# Substitutions in a minibinder against a thioesterase domain-containing protein

The target is a thioesterase domain-containing protein.

Target sequence: MLNSKKIPVKMLSQDAFSSWLGIKILEVEKGRCKVAMTVRKEMLNSMNKAHGGISYSLADTAFGFAANTHGKFAVSIETSINHIEALNEGDYLIAESVIEKVGNKLGFNIVEVKRGDELVALFKGVVYRTNKDWE

Starting minibinder sequence: NLLEAERRAKKIDDDEDAFFAYYQIIQAYIDKGNSERALYVFRQMLKKTDVDEQLRKFIYRQIEEAREAERQ

Modelled complex:
């Protein structure tokens, strides 16, 4: 059974996009994951701020990893993000899943994205929990 | 102190907890530019924990990439 701390590392190993972002796994517990990345120059938009997709992608990764720690494949069906602060090149971002509520078929997560102690984005996600086990 | 973390990881009985403790130590040595120690810890992880080939290759590749970067 793979409902474990190995699942997020396995997911990362198979995810070229997250690897390109430079996402690193800092902490894993059942239903919780903390990940980090640094904003690079090629991630900036025309205003020289991080593209909104960058903070979203980091939060989405924390969300997906946390949701899958229960051992069943979990598929994202709805997400939203509130961008609170603009992000600059060199910013070190941490996304942490802070709340999880798990029902029979649906899982709900809230993920905070921070720069130091500053909340820079707030993410909400819903997964559909399949009956397929991780291998 | 990463050396103390290594000693604590050796004492972990649960396979999943031990794996992740070693994984975190490996990442920390990579971040400090000490891929040689990361490789040593990686070998200890393989002796202690049940790591499938996909994870083994992935972590090994991360260590080798760090080593190449450090040589430049």
């Amino acid at each position: 059974m793979l409902n474990s701390k190995k699942i997020p590392v396995k997911m990362l190993s198979q995810d070229a996009f997250s690897s390109w972002l430079g996402i690193k796994i800092l902490e894993v517990e059942k239903g919780r994951c903390k990940v980090a990345m640094t904003v690079r120059k090629e991630m900036l938009n025309s205003m020289n701020k991080a593209h909104g997709g960058i903070s979203y992608s980091l939060a989405d990764t924390a969300f997906g990893f946390a949701a899958n720690t229960h051992g069943k494949f979990a598929v994202s069906i709805e997400t939203s993000i509130n961008h609170i602060e603009a992000l600059n090149e060199g910013d070190y971002l941490i996304a942490e899943s802070v709340i999880e509520k798990v029902g029979n078929k649906l899982g709900f997560n809230i993920v905070e994205v921070k720069r130091g102690d500053e909340l820079v984005a707030l993410f909400k996600g819903v997964v559909y929990r399949t009956n397929k086990d991780w291998e | 102190n990463l050396l103390e973390a290594e000693r604590r990881a050796k004492k972990i009985d649960d396979d999943e907890d031990a794996f992740f403790a070693y994984y975190q130590i490996i990442q920390a040595y990579i971040d400090k530019g000490n891929s040689e120690r990361a490789l040593y810890v990686f070998r200890q992880m393989l002796k202690k924990t049940d790591v499938d080939e996909q994870l083994r290759k992935f972590i090994y590749r991360q260590i080798e990439e760090a080593r190449e970067a450090e040589r430049q």

All structures and binding outcomes described here are computed predictions, not measurements.

## Step 1: p.Phe19Trp/p.Tyr23Leu

In the binder's second helix, Phe19 rests against target Lys6 and Val9, and Tyr23 against Val9. After p.Phe19Trp/p.Tyr23Leu, the binder is predicted to show a large loss in affinity relative to its parent, the best design so far. No reliable complex emerges. Enlarging one side chain while shortening its neighbour may spoil the fit around target Val9.

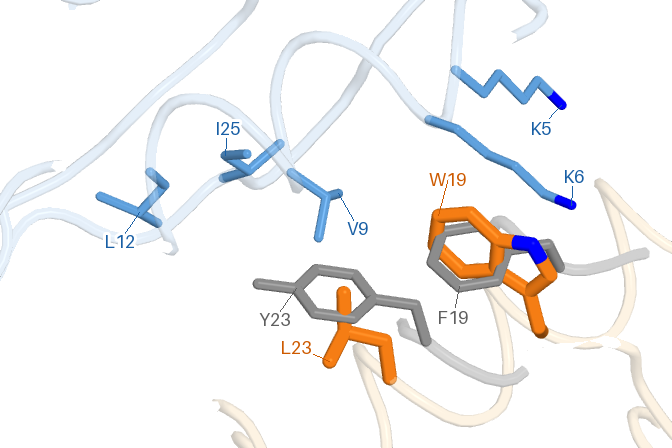
The p.Phe19Trp/p.Tyr23Leu site near target Lys6, Val9 and Ile25, with old side chains gray, new ones orange and target residues blue. Throughout, dashed lines are the polar contacts of just the one model drawn; some don't hold up in repeat predictions, and the text doesn't count them.

## Step 2: p.Leu55Ser/p.Glu64Met

In the binder's fourth helix, Leu55 contacts target Lys6, Val9 and Lys10, while Glu64 has no persistent partner. What these substitutions produce is tighter predicted binding, and both are carried forward. Ser55 only grazes the target and Met64 stays clear. Binder Asp52 loses its salt bridge to target Lys10, and binder Gln54 its contacts with Lys10 and Ser13, so the contacts leave the gain unexplained.

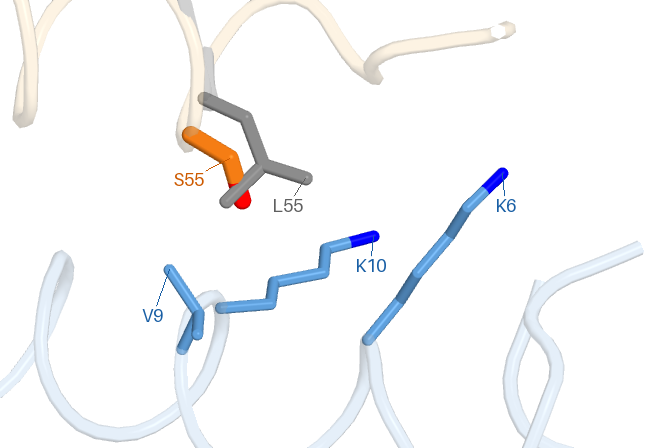
The p.Leu55Ser substitution beside target Lys6, Val9 and Lys10.

## Step 3: p.Phe19Leu/p.Gln54Arg

Binder Phe19 covers target Lys6 and Val9, and binder Gln54 lies against target Gln14, forming a hydrogen bond. Relative to the parent, this pair makes a much poorer predicted binder, with no dependable placement. Leucine may cover too little surface, or arginine may be repelled by nearby target Lys10.

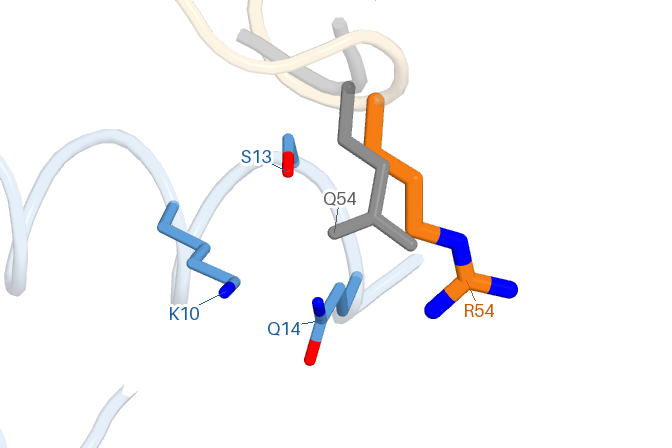
The p.Gln54Arg substitution beside target Lys10, Ser13 and Gln14.

## Step 4: p.Tyr23Met/p.Ser55Thr

Binder Tyr23 leans on target Val9, while binder Ser55 brushes Val9, Lys10 and Ser13. The predicted consequence is greatly weakened binding, and the binder's position becomes uncertain. Methionine lacks tyrosine's rigid ring, and β-branched threonine is less suited to a helix, so either could be responsible.

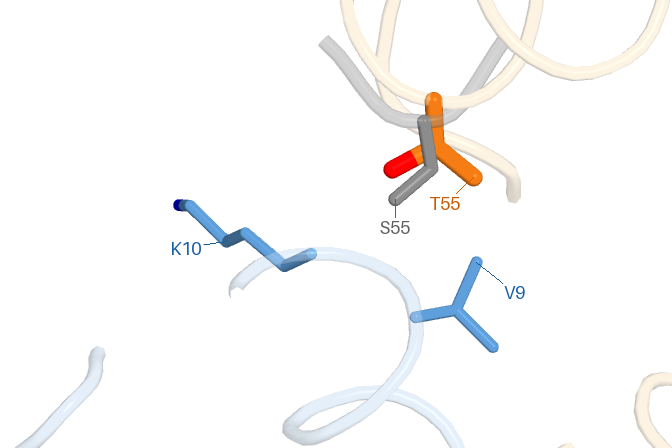
The p.Ser55Thr substitution beside target Val9 and Lys10.

## Step 5: p.Asp15Tyr/p.Glu16Leu

Early in the second helix, binder Asp15 forms a salt bridge with target Lys6. Binder Glu16 touches target Asn3 and Lys5 and makes hydrogen bonds to Ser4 and the Lys5 backbone. After these substitutions, modelled affinity falls far below the parent's, with no convincing complex. Removing both carboxylates plausibly costs attraction to this lysine-rich stretch.

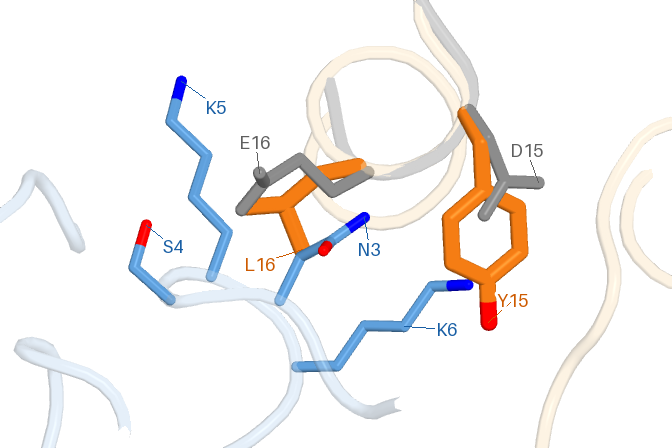
The p.Asp15Tyr/p.Glu16Leu variant laid onto the parent's pose, beside target Asn3, Ser4, Lys5 and Lys6.

## Step 6: p.Gln24Tyr/p.Phe58Asn

Binder Gln24 makes a hydrogen bond to the backbone of target Leu26, in a strand, and binder Phe58 sits against target Leu12 and Ser13, in a helix. What this pair produces is far weaker predicted binding, without a trustworthy arrangement of the chains. Tyrosine probably cannot reproduce the amide's bond, and small, polar asparagine would leave target Leu12 poorly covered.

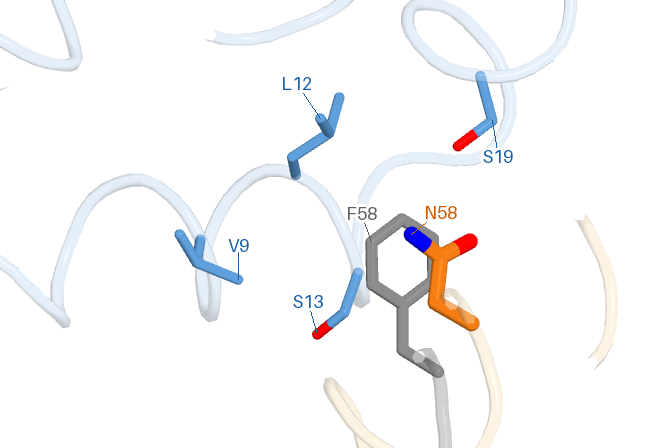
The p.Phe58Asn substitution beside target Val9, Leu12 and Ser13.

## Step 7: p.Asp31Ser/p.Arg61Tyr

Binder Asp31, in the second helix, forms a salt bridge with target Lys24, while binder Arg61, in the fourth, just reaches target Ser13. Compared with the parent, the variant is expected to be a much poorer binder. Neither new residue keeps a lasting target contact. The missing salt bridge is the likeliest cause, although Tyr61 may contribute.

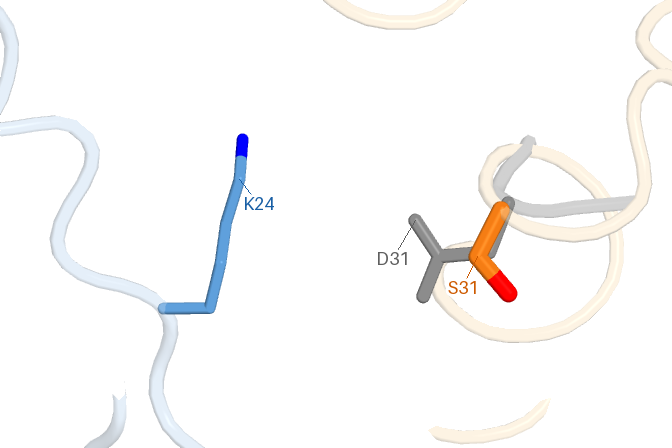
The p.Asp31Ser substitution opposite target Lys24.

## Step 8: p.Glu16Ala/p.Val41Ala

Binder Glu16 engages target Asn3, Ser4 and Lys5, partly through hydrogen bonds, whereas Val41, in the binder's third helix, makes no regular contact. The computed consequence is strengthened binding, and this variant becomes the parent. Ala16 touches only target Asn3, and Ala41 remains off the interface. The glutamate's hydrogen bonds thus appear dispensable. Alanine may stabilise either helix, but the contacts do not account for the gain.

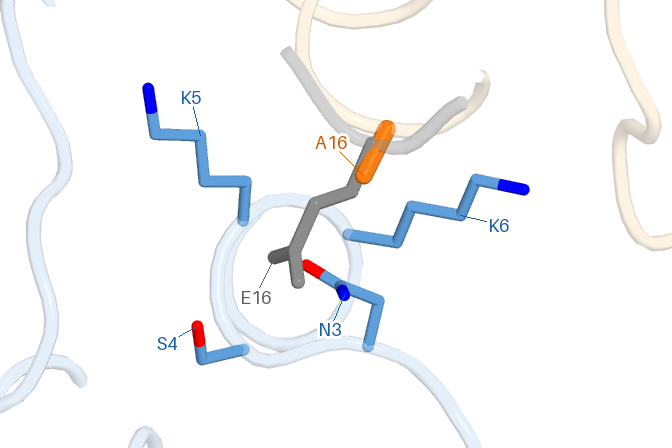
The p.Glu16Ala substitution beside target Asn3, Ser4, Lys5 and Lys6.

## Step 9: p.Phe20Leu/p.Arg61Glu

In the second helix, binder Phe20 spans the target strand from Ile25 to Val28, while binder Arg61 skims target Ser13. After these substitutions, the binder is predicted to lose affinity relative to the parent. Leu20 reaches only target Val28, and Glu61 has no stable contact. Binder Ala16 gains contact with target Lys5 and Lys6, and binder Gln24 a bond to the Ile25 backbone, but these seemingly cannot replace the ring's broad coverage.

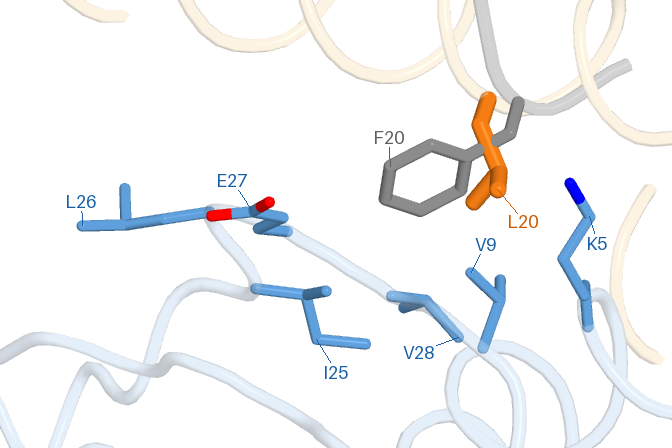
The p.Phe20Leu substitution against target Ile25, Leu26, Glu27 and Val28.

## Step 10: p.Asp31Tyr/p.Phe58Arg

Binder Asp31 pairs with target Lys24, and binder Phe58 covers target Leu12 and Ser13. What the two substitutions produce is much weaker modelled binding, with no credible docking. Tyrosine cannot form the salt bridge, and arginine brings charge to a partly hydrophobic patch. Either change might suffice.

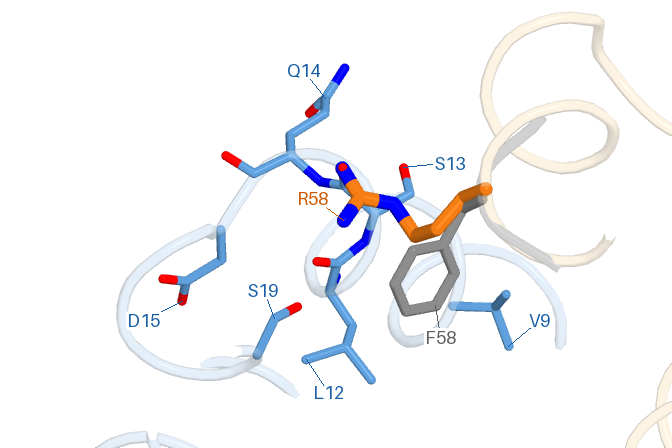
The p.Phe58Arg substitution near target Val9, Leu12 and Ser13, with the variant laid onto the parent's pose.

## Step 11: p.Ala16Val/p.Phe20Leu

Binder Ala16 touches target Asn3, and binder Phe20 lies along target Ile25 to Val28. Against the parent, this combination makes a far poorer predicted binder that cannot be placed reliably. Since Leu20 still allows a defined complex in step 9, β-branched Val16 may add a penalty, although the two variants also differ at position 61.

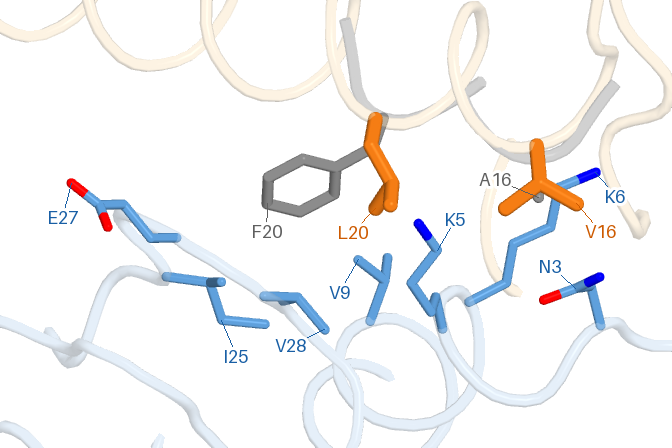
The p.Ala16Val/p.Phe20Leu site near target Asn3, Lys5, Ile25 and Val28.

## Step 12: p.Asp31Glu/p.Asp50Gly

Binder Asp31 forms its salt bridge with target Lys24, and binder Asp50, in a loop, makes a hydrogen bond to target Lys6 through its own backbone. The predicted consequence is weakened binding. Gly50 preserves that bond, and binder Ala16 and Phe20 gain contact with target Lys6 and Lys5, respectively. Glu31, however, loses the salt bridge, suggesting that side-chain length matters as well as charge. Glycine may also loosen the loop.

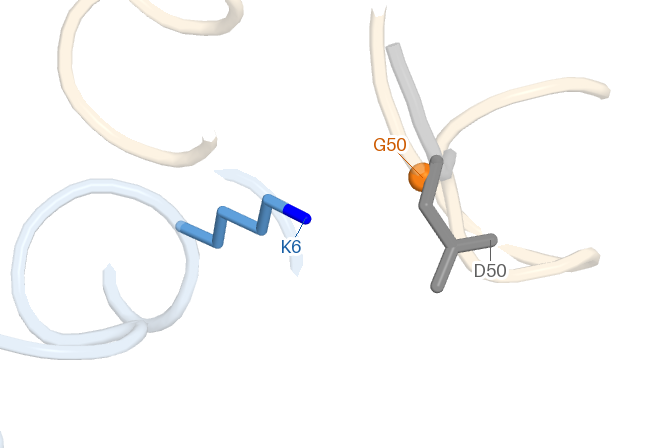
The p.Asp50Gly substitution beside target Lys6.

## Step 13: p.Ala16Glu/p.Gln54Leu

Binder Ala16 contacts target Asn3, and binder Gln54 makes a hydrogen bond to target Gln14. After these substitutions, expected affinity drops far below the parent's, and no well-defined complex remains. Because earlier parents accommodate Glu16, suspicion falls mainly on Leu54, whose side chain offers no hydrogen bond to this polar patch.

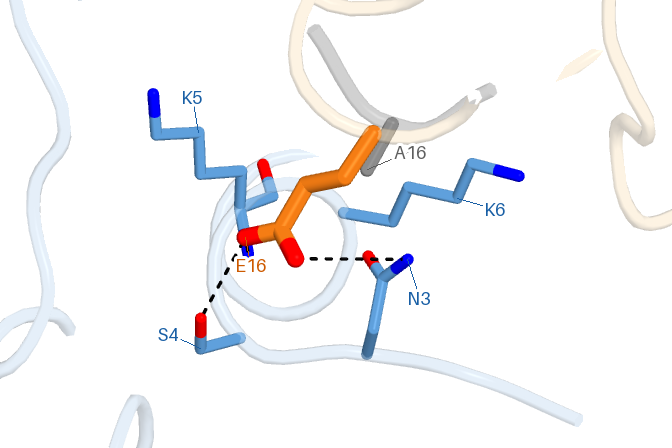
The p.Ala16Glu substitution beside target Asn3, Ser4, Lys5 and Lys6.

## Step 14: p.Tyr23Met/p.Phe58Tyr

Binder Tyr23 rests on target Val9, and binder Phe58 on target Leu12 and Ser13. What this pair produces is much weaker computed binding. Tyr58 retains the phenylalanine's contacts, but Met23 scarcely reaches Val9. Binder Phe20 gains target Lys5 while losing Ile25 and Leu26, and binder Ala16 leaves target Asn3. The ring at position 23 may therefore help seat the second helix, though the new hydroxyl at 58 could also carry a cost.

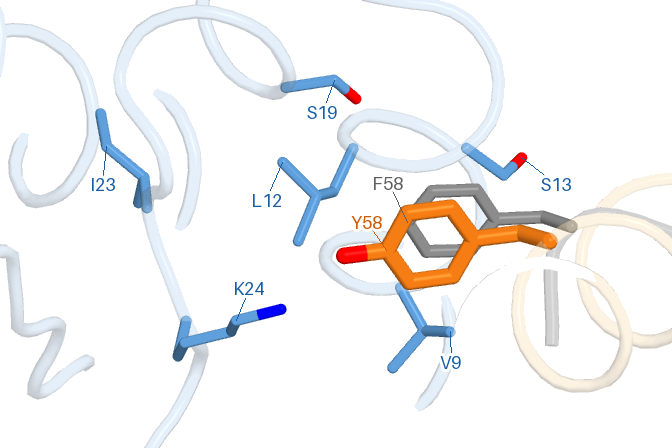
The p.Phe58Tyr substitution beside target Val9, Leu12 and Ser13.

## Step 15: p.Gln54Ser/p.Ile59Met

In the fourth helix, binder Gln54 contacts target Gln14 and forms a hydrogen bond with it, while binder Ile59 grazes target Val9. Relative to the parent, these substitutions make a better predicted binder, and both are kept. Ser54 bonds to target Ser13 instead, Met59 remains marginal, and binder Tyr23 gains a hydrogen bond to the backbone of target Ile25. A shorter polar residue may let the helices settle more favorably, but its effect cannot be separated from methionine's.

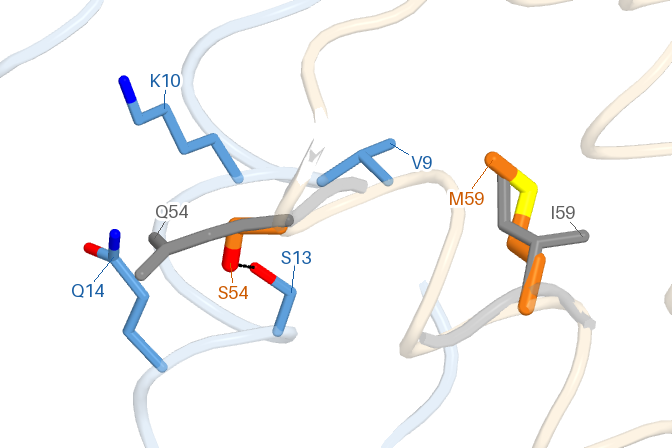
The p.Gln54Ser/p.Ile59Met site beside target Val9, Lys10, Ser13 and Gln14.

## Step 16: p.Tyr23Asp/p.Ser55Ile

Binder Tyr23 now contacts target Val9 and Ile25 and bonds to the latter's backbone, while binder Ser55 makes a hydrogen bond to the backbone of target Lys10. The modelled consequence is severely weakened binding, with no secure placement. Aspartate would put charge against hydrophobic side chains, and isoleucine removes the serine hydroxyl. Bulk at 55 is a doubtful explanation on its own, since the starting design accommodates leucine there.

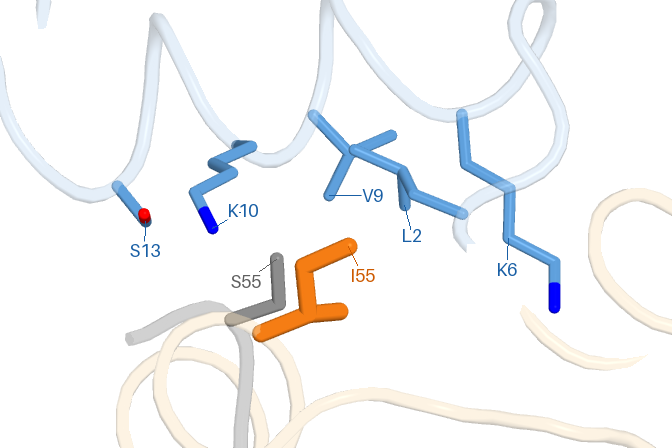
The p.Ser55Ile substitution beside target Lys6, Val9, Lys10 and Ser13.

## Step 17: p.Tyr23Gln/p.Ser54Ala

Binder Tyr23 bridges target Val9 and Ile25, and binder Ser54 bonds to target Ser13. After these substitutions, the binder is predicted to show a large loss in affinity. Gln23 keeps only the Val9 contact, and Ala54 touches target Gln14 without a hydrogen bond. Binder Phe20 loses target Leu26, and binder Gln24 shifts its bond from the Leu26 backbone to that of Ile25. Losing the ring and both hydroxyls probably loosens the hold on strand and helix alike.

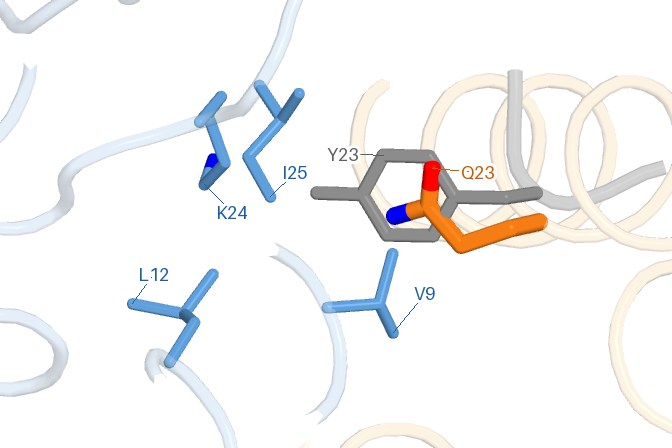
The p.Tyr23Gln substitution near target Val9, Leu12, Lys24 and Ile25.

## The resulting design

The best design is that of step 15, carrying p.Glu16Ala/p.Val41Ala/p.Gln54Ser/p.Leu55Ser/p.Ile59Met/p.Glu64Met. It is predicted to bind far better than the starting design, through a confidently modelled interface.

Final sequence: NLLEAERRAKKIDDDADAFFAYYQIIQAYIDKGNSERALYAFRQMLKKTDVDESSRKFMYRQIMEAREAERQ

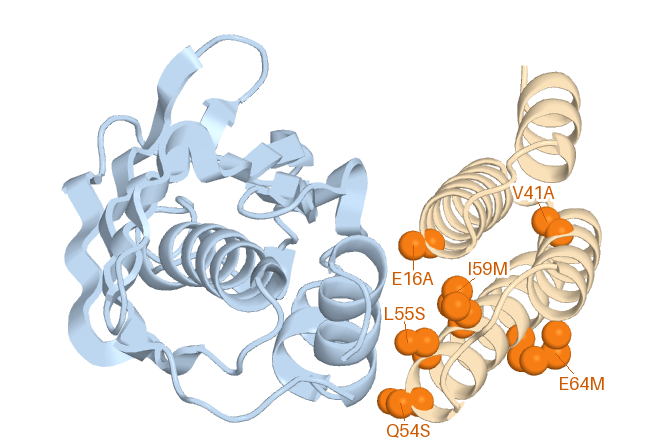
The final complex, with the target pale blue, the binder pale orange and side chains that differ from the start as orange spheres.

## What the target asks of a binder

Because substitutions come in pairs, preferences at single positions remain inferences. The predictions favor an aromatic core on the binder: Phe19 against target Lys6 and Val9, Phe20 across Val9 and Ile25 to Val28, Tyr23 between Val9 and Ile25, and Phe58 against Leu12 and Ser13. Every variant replacing one of these rings fares worse, even with another aromatic residue.

Around this core, they favor aspartates at binder positions 15, 17 and 31, paired with target Lys6, Lys5 and Lys24, although position 17 is never varied. Hydrogen bonds complete the interface, from binder Tyr23, Gln24 and Ser55 to the target backbone, from binder Ser54 to target Ser13, and from the binder backbone at 50 to target Lys6. Small residues suit the margins: alanine at 16 and serine at 54 and 55.

The predictions argue against trading the rings for shorter or charged side chains, replacing Asp31 even with glutamate, placing arginine or nonpolar residues at 54, and introducing β-branched residues at 16 or 55.